A tryptophan on a helix, with an aspartate and a phenylalanine about a turn away, marks this site on a thioredoxin-related protein from Rhodobacterales. Around it lie a proline-containing loop and several acidic side chains. The binder is an antibody Fv. All structures and effects on binding described here are computed predictions, not laboratory measurements.

Target sequence: MLFTRRFLLTALGAATVASGLSVGPAKAQASATQVPKGLVLVMFEQQGCPYCAAWNRDVGPTYSKTKEGQAAPLYRRDIHDPIPSGMKLTSPPQFTPTFVLLEDGTEVGRIQGYPGADFFWALLDGLLKKTKAAPPKA

Starting design: VH: QVQLVQSGAEVKKPGASVKVSCKASGYTFTKHTIHWVRQAPGQGLEWMGRIYPLSGSTKYAPRLQDRVTMTRDTSTSTVYMELSSLRSEDTAVYYCARRNHDGIDYWGQGTTVTVSS VL: DVVMTQSPLSLPVTLGQPASISCKSSQSLLFPEGINFLNWFQQRPGQSPRRLIYWASNRDSGVPDRFSGSGSGTDFTLKISRVEAEDVGVYYCMQDLFEPATFGQGTRLEIK

A model of the two together, with the target as the first chain:
Amino acid sequence: MLFTRRFLLTALGAATVASGLSVGPAKAQASATQVPKGLVLVMFEQQGCPYCAAWNRDVGPTYSKTKEGQAAPLYRRDIHDPIPSGMKLTSPPQFTPTFVLLEDGTEVGRIQGYPGADFFWALLDGLLKKTKAAPPKA
Amino acid sequence: QVQLVQSGAEVKKPGASVKVSCKASGYTFTKHTIHWVRQAPGQGLEWMGRIYPLSGSTKYAPRLQDRVTMTRDTSTSTVYMELSSLRSEDTAVYYCARRNHDGIDYWGQGTTVTVSS
Amino acid sequence: DVVMTQSPLSLPVTLGQPASISCKSSQSLLFPEGINFLNWFQQRPGQSPRRLIYWASNRDSGVPDRFSGSGSGTDFTLKISRVEAEDVGVYYCMQDLFEPATFGQGTRLEIK
């Protein structure tokens, strides 16, 4: 009977998954080509990011169907891509995932990291309260 | 105000399965993960896994992943933990616990599961 | 898995005296914004665990101010400034930055 106790780890391998929302990497990539008007949530991500993979499993499949997701649609960007000139960020994102709430291209605030869905929702709801388009919770 | 109410004590024979329920109230059920933690008599706390109710996404402790299944019913705000192929060392108190953005903050009352000959 | 190591495992204390419990993590629990994902729980005899401290140093609502937490990264401490009779029980540290979440072995506090 073999067992691997000390298996690892610092498994840094994670994948960006453009899964759960509706479906296709095409929608995420199309959303990254311009700075959209209105309220949007930009997810800065990268291949091999375990916390990005966790968000994609936990929240990604249902985000667009929530009140928060309808108020602030998700756009995905690779953290290594150049920042479009119309995207006014407080600072360049330093790690993944970083979620930046934009209102008409200007950063309202950000969520750095993903240690769980409860953390994500609490911080997003706090940021949304700073905007005119904030949805009621639940 | 936040409450997690678990199903009652169970006595099982080796090889059976047990399914424990945890009904949540007093908060937005779909915005928080629910964790399961067990405690064998006289022993410490062992994390078993967690479920995120909105998507149903789960993560299990590697030692248990072949035997544990977590599910939820969003219409009743209830999560379930099922442990199969029970052994005597599975005798424990089983807790559900809510995670808030600052960590686990509320625990259920515990469900005693006794696996005996 | 992240290993959480508590010391001491048994802590007899005279009423009114201070108590201190160490918790060490095999990996840093420090997250951006200066958040340490380290919690302390108290479990009184026959009861469910109760949270005392979250994010290493923040006292939970309803927890007496004689309890305090400190530390960052891999080294954390829970202190009780004056032990009272109702403090008898087992104290656990827990990390939940990494999955699987993991607990320390527990420290049994007793009045001597």

Numbering runs sequentially along each chain, without an antibody scheme. Binder residues are marked heavy or light, and unmarked residues belong to the target. Each variant is compared with its parent, the best design so far.

The first variant is heavy T28G+K31N+R50H. Heavy T28 grazes A138, heavy K31 rests on W121 and forms salt bridges with E68 and D125, and heavy R50 pairs with D58. It scores far below the parent and has no reliable pose. Removing positive charges from opposite an acidic surface is a likely cause.

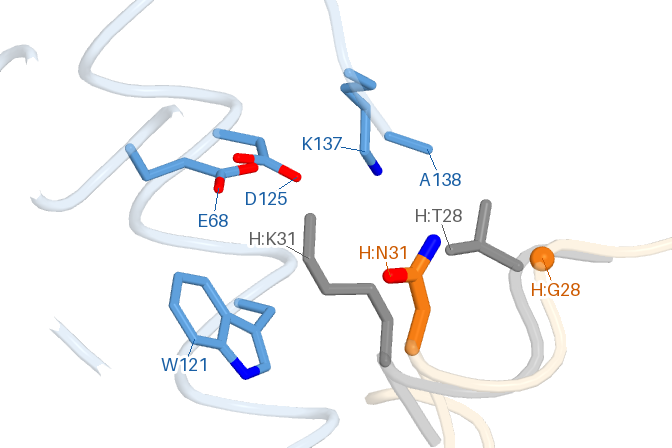
Heavy K31N+T28G near E68, W121 and D125, overlaid on the parent's pose, with old side chains gray, new ones orange and target residues blue. Dashes in these pictures mark polar contacts in a single prediction; the description keeps to bonds found in a majority of the models.

Light E33Y+D96R replaces a glutamate that hydrogen-bonds to Q112 and an aspartate that brushes P115. The pair is expected to reduce affinity. Light Y33 reaches F119, L123 and the Q112 backbone, and light R96 pairs with D118. However, heavy K31 loses D125 and heavy R99 loses the P115 backbone, which may offset those gains.

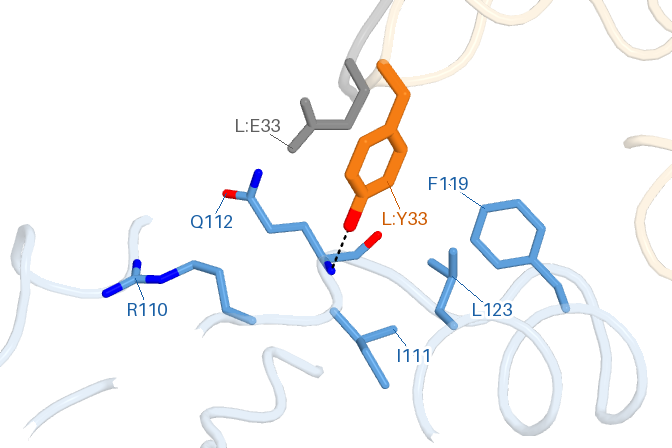
Light E33Y with Q112, F119 and L123.

Heavy K31R+H101K comes with light E33D. The old lysine meets E68, D125 and W121, the histidine lies against F119 and A122, and the glutamate bonds to Q112. The modelled interface improves, and this becomes the parent. Heavy R31 keeps E68 and W121, heavy K101 keeps both neighbours, and light D33 only skims F119. The light L97 backbone gains a hydrogen bond to Y51, while heavy R99 loses its bond to P115. These mixed changes do not clearly explain the gain.

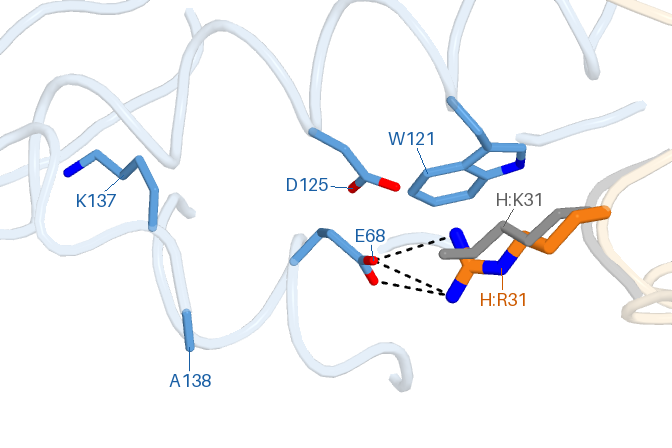
Heavy K31R with E68, W121 and D125.

In heavy S55H with light P32D+D33W, the outgoing residues respectively bond to the D58 backbone, sit against F95 and skim F119. The combination is predicted to destabilize the complex severely. No dependable pose emerges, perhaps because the larger rings crowd the interface or the light-chain loop needs proline's rigidity.

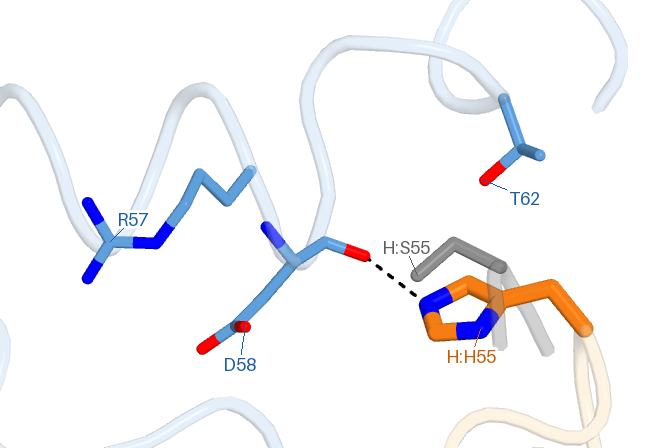
Heavy S55H with R57, D58 and T62.

Heavy R99N with light F37I alters an arginine salt-bridged to D118 and a ring lying against P115 and F119. This variant scores below the parent. Heavy N99 retains a hydrogen bond to D118, light I37 makes no lasting contact, and heavy K101 leaves F119. Both the lost charge pair and the lost aromatic packing could contribute.

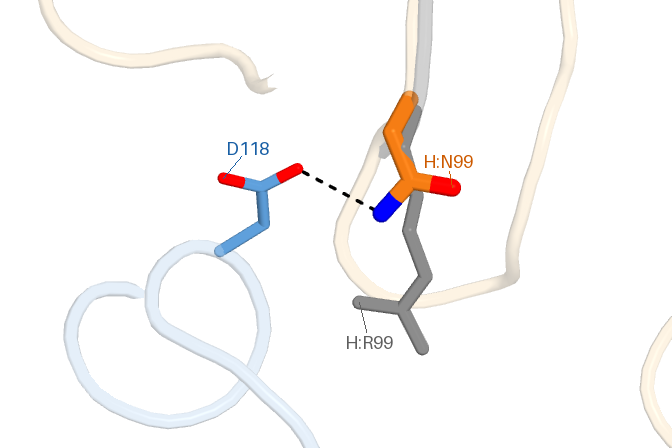
Heavy R99N beside D118, with the parent overlaid on the new pose.

Heavy T33S+Y52R changes a threonine hydrogen-bonded to D118 and a tyrosine that lies against D58 and A117 while bonding to W121. Predicted affinity falls sharply, and the binder cannot be placed with confidence. A flexible, charged arginine may be a poor substitute for a ring beside A117 and W121.

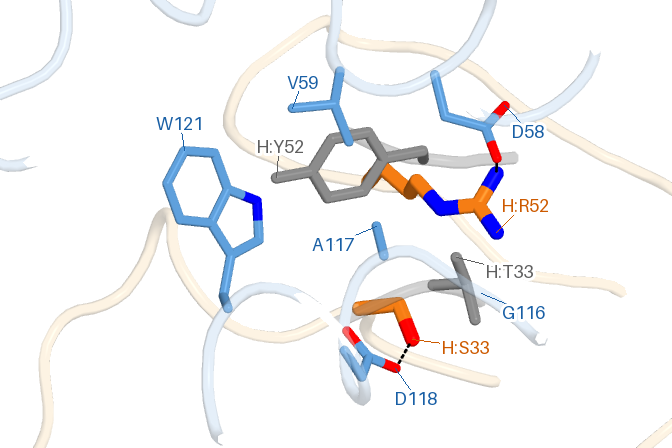
Heavy Y52R+T33S with D58, A117, D118 and W121.

Next is heavy S57T+K101F, where the serine hydrogen-bonds to D58 and the lysine spans F119 and A122. The modelled interface deteriorates markedly. Heavy T57 keeps the bond and adds contact with R57, but heavy F101 reaches only A122, and the light L97 bond to Y51 disappears. A rigid ring may follow this helix less well than lysine's flexible chain.

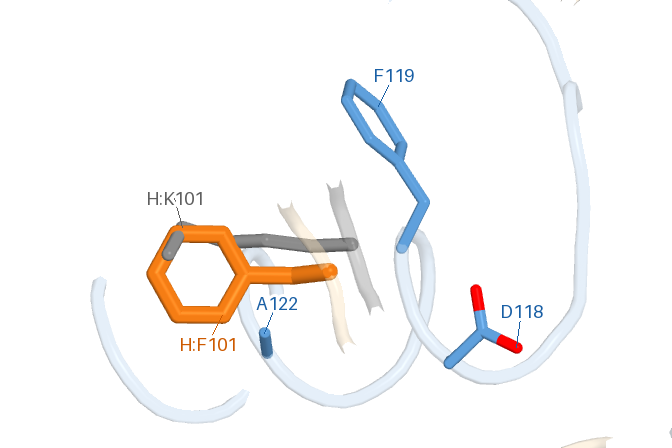
Heavy K101F with D118, F119 and A122.

Heavy S57I with light P32F replaces the same serine at D58 and the proline against F95. The result scores far below the parent, with no trustworthy pose. Isoleucine has no hydroxyl to offer D58, and phenylalanine may be too bulky for the proline's place.

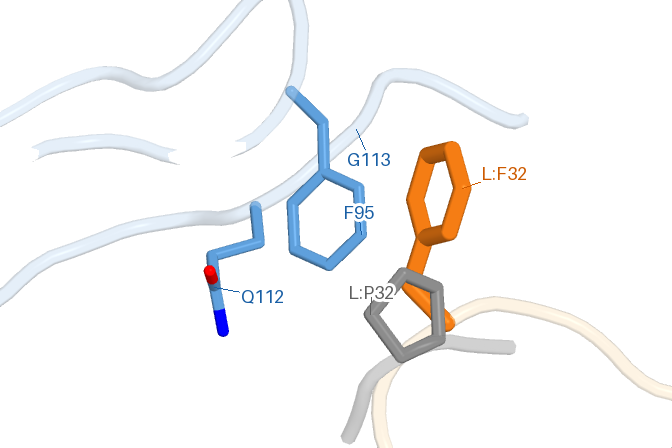
Light P32F with F95, Q112 and G113.

Heavy Y52S is combined with light L97D+F98P. The tyrosine contacts D58, A117 and W121, while light L97 bonds to Y51 through its backbone and light F98 grazes it. A large loss of affinity is expected, and the pose is unresolved. Removing the tyrosine ring or reshaping the light-chain loop could each be responsible.

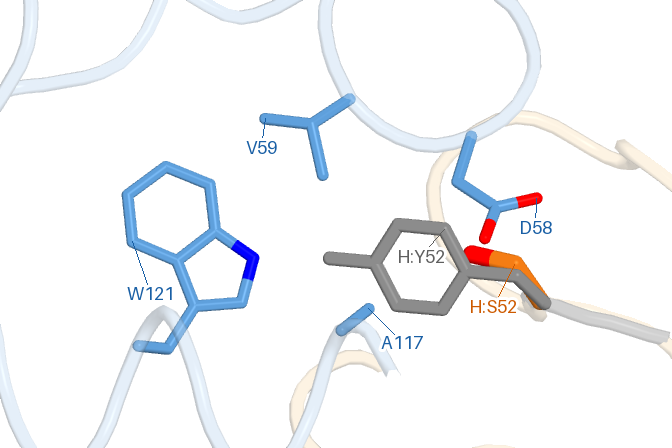
Heavy Y52S near D58, A117 and W121, overlaid on the parent's pose.

Heavy Y52R+K101N with light P32M changes that tyrosine again, along with the lysine on F119 and A122 and the proline on F95. These mutations are predicted to destabilize the complex greatly, leaving no reliable pose. This fits a need for a ring at heavy 52, although that position never changes alone.

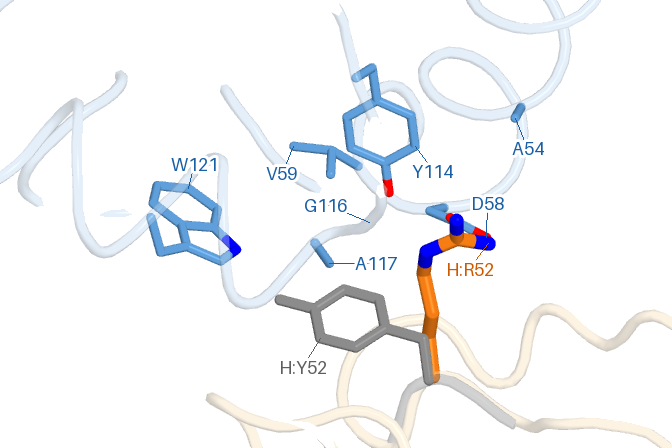
Heavy Y52R near D58, A117 and W121, superimposed on the parent's pose.

Heavy R31K with light D33G+F98L replaces the arginine at E68 and W121, plus residues in glancing contact with F119 and Y51. The variant scores below the parent. Heavy K31 keeps those partners and regains D125, light G33 has no stable contact, and light L98 still brushes Y51. The added salt bridge apparently fails to offset other costs, possibly a looser loop or the lost light L97 bond to Y51.

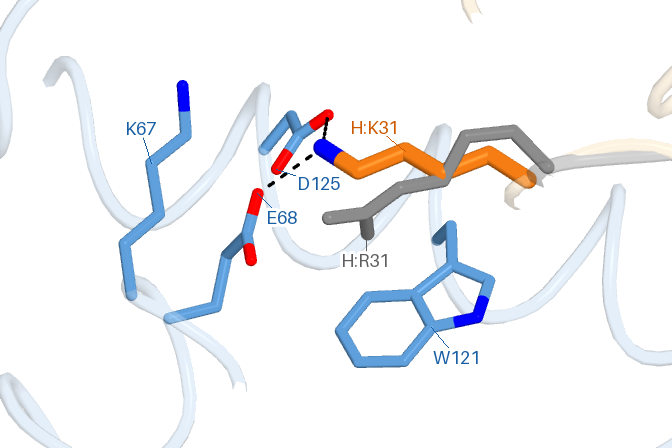
Heavy R31K with E68, W121 and D125.

Heavy K101H with light P32L+D33E revisits the lysine on F119 and A122, the proline on F95 and the aspartate skimming F119. The modelled interface deteriorates. Light L32 touches F95 and Q112, but light E33 finds no steady partner, heavy H101 holds only A122, and heavy T33 loses its backbone bond to D118. Reduced contact with the helix may explain the decline.

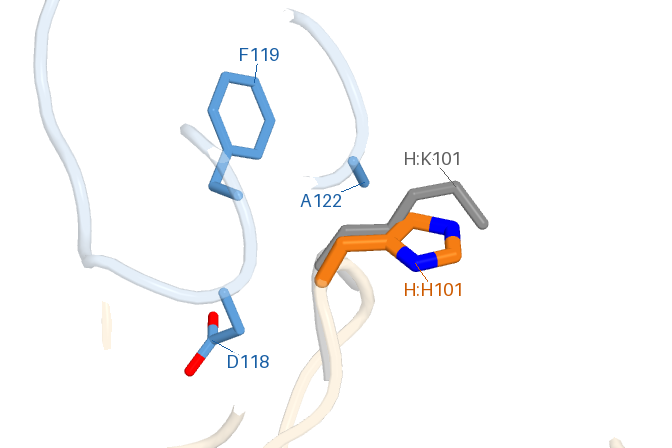
Heavy K101H with D118, F119 and A122.

Heavy T33S+Y52F trims a methyl from the threonine at D118 and a hydroxyl from the tyrosine at D58, A117 and W121. The pair is expected to enhance affinity and is carried forward. Heavy S33 preserves the bonds to D118, heavy F52 lies against A117 and W121, and heavy L54 also meets W121. Heavy R99 regains P115, though the Y51 bond goes. Nonpolar packing seems to suit the tryptophan, and serine's acceptance here points to arginine as the problem in heavy T33S+Y52R.

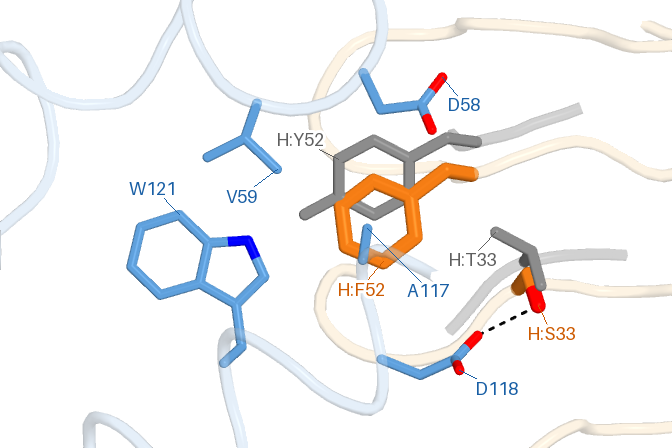
Heavy Y52F+T33S with A117, D118 and W121.

On this new parent, heavy R31K+K101F with light D33G replaces the arginine at E68 and W121, the lysine at F119 and A122, and the aspartate near F119. It scores far lower. Heavy K31 keeps both partners, light G33 has none, and heavy R50 sits close to the like-charged R57. Heavy F101 again misses F119, reinforcing the suspicion that this ring fits poorly.

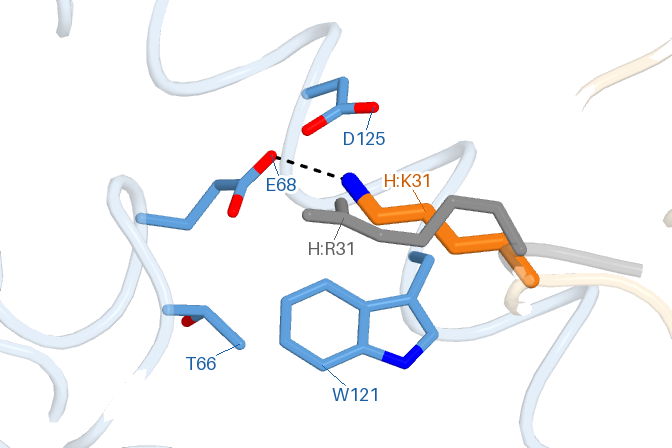
Heavy R31K with T66, E68, W121 and D125.

Heavy N100H with light D96V changes residues that only brush D118 and P115, respectively. The mutations are predicted to destabilize the complex. Heavy H100 grazes D118 and A122, while light V96 makes no persistent contact. The cost may arise elsewhere, since D58 loses its salt bridge with heavy R50 and its packing with heavy S57.

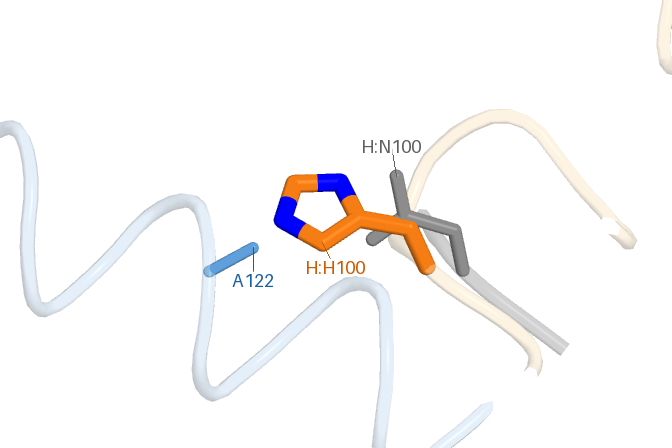
Heavy N100H beside A122.

Heavy T58I+I104V alters two residues with no regular target contact. The variant scores above the parent and replaces it. Neither new side chain engages the target, but light F31 gains Y114, light P32 and light D33 gain Q112, and heavy K59 no longer sits near the like-charged R57. An indirect adjustment of the loops is plausible, with neither mutation separately creditable.

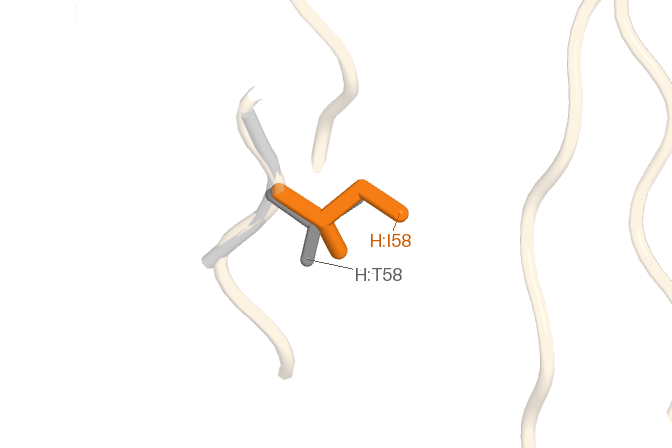
Heavy T58I, with no target residue close enough to draw.

Heavy F52L+S57D replaces the ring against A117 and W121 and the serine bonded to D58. The modelled interface deteriorates severely. Heavy L52 touches D58 instead of the ring's partners, heavy D57 puts a negative charge beside D58, and the light-chain contacts with Q112 disappear. Charge repulsion and lost aromatic packing are both likely contributors.

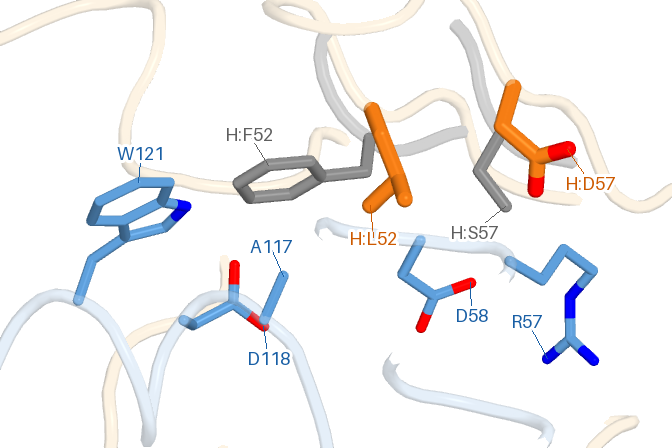
Heavy F52L+S57D with D58, A117 and W121.

The best design carries heavy K31R+T33S+Y52F+T58I+H101K+I104V and light E33D. It scores far above the start, and its interface is predicted with confidence.

Final design: VH: QVQLVQSGAEVKKPGASVKVSCKASGYTFTRHSIHWVRQAPGQGLEWMGRIFPLSGSIKYAPRLQDRVTMTRDTSTSTVYMELSSLRSEDTAVYYCARRNKDGVDYWGQGTTVTVSS VL: DVVMTQSPLSLPVTLGQPASISCKSSQSLLFPDGINFLNWFQQRPGQSPRRLIYWASNRDSGVPDRFSGSGSGTDFTLKISRVEAEDVGVYYCMQDLFEPATFGQGTRLEIK

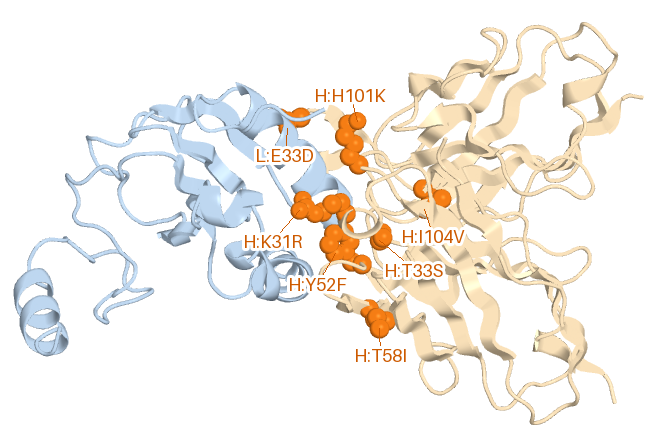
The final complex, with the target pale blue, the binder pale orange and side chains that differ from the start as orange spheres.

The predictions favor a binder that combines nonpolar packing around W121 and F119 with partners for the target's acids. For W121, that means phenylalanine at heavy 52, supported by heavy L54 and by heavy R31, which also pairs with E68. D118 takes arginine at heavy 99 and a small hydroxyl side chain at heavy 33, while D58 takes heavy R50 and serines at heavy 55 and 57. A flexible lysine at heavy 101 spans F119, A122 and L123. Aromatic rings at light 31 and 37 cover P115 and F119, with light P32 against F95 and light D33 bonded to Q112.

The predictions disfavor variants that lose the ring at heavy 52, put phenylalanine at heavy 101, place an acid beside D58, replace light P32 or remove the positive charges facing the acidic residues. Because every variant combines mutations, these preferences remain inferences about individual positions.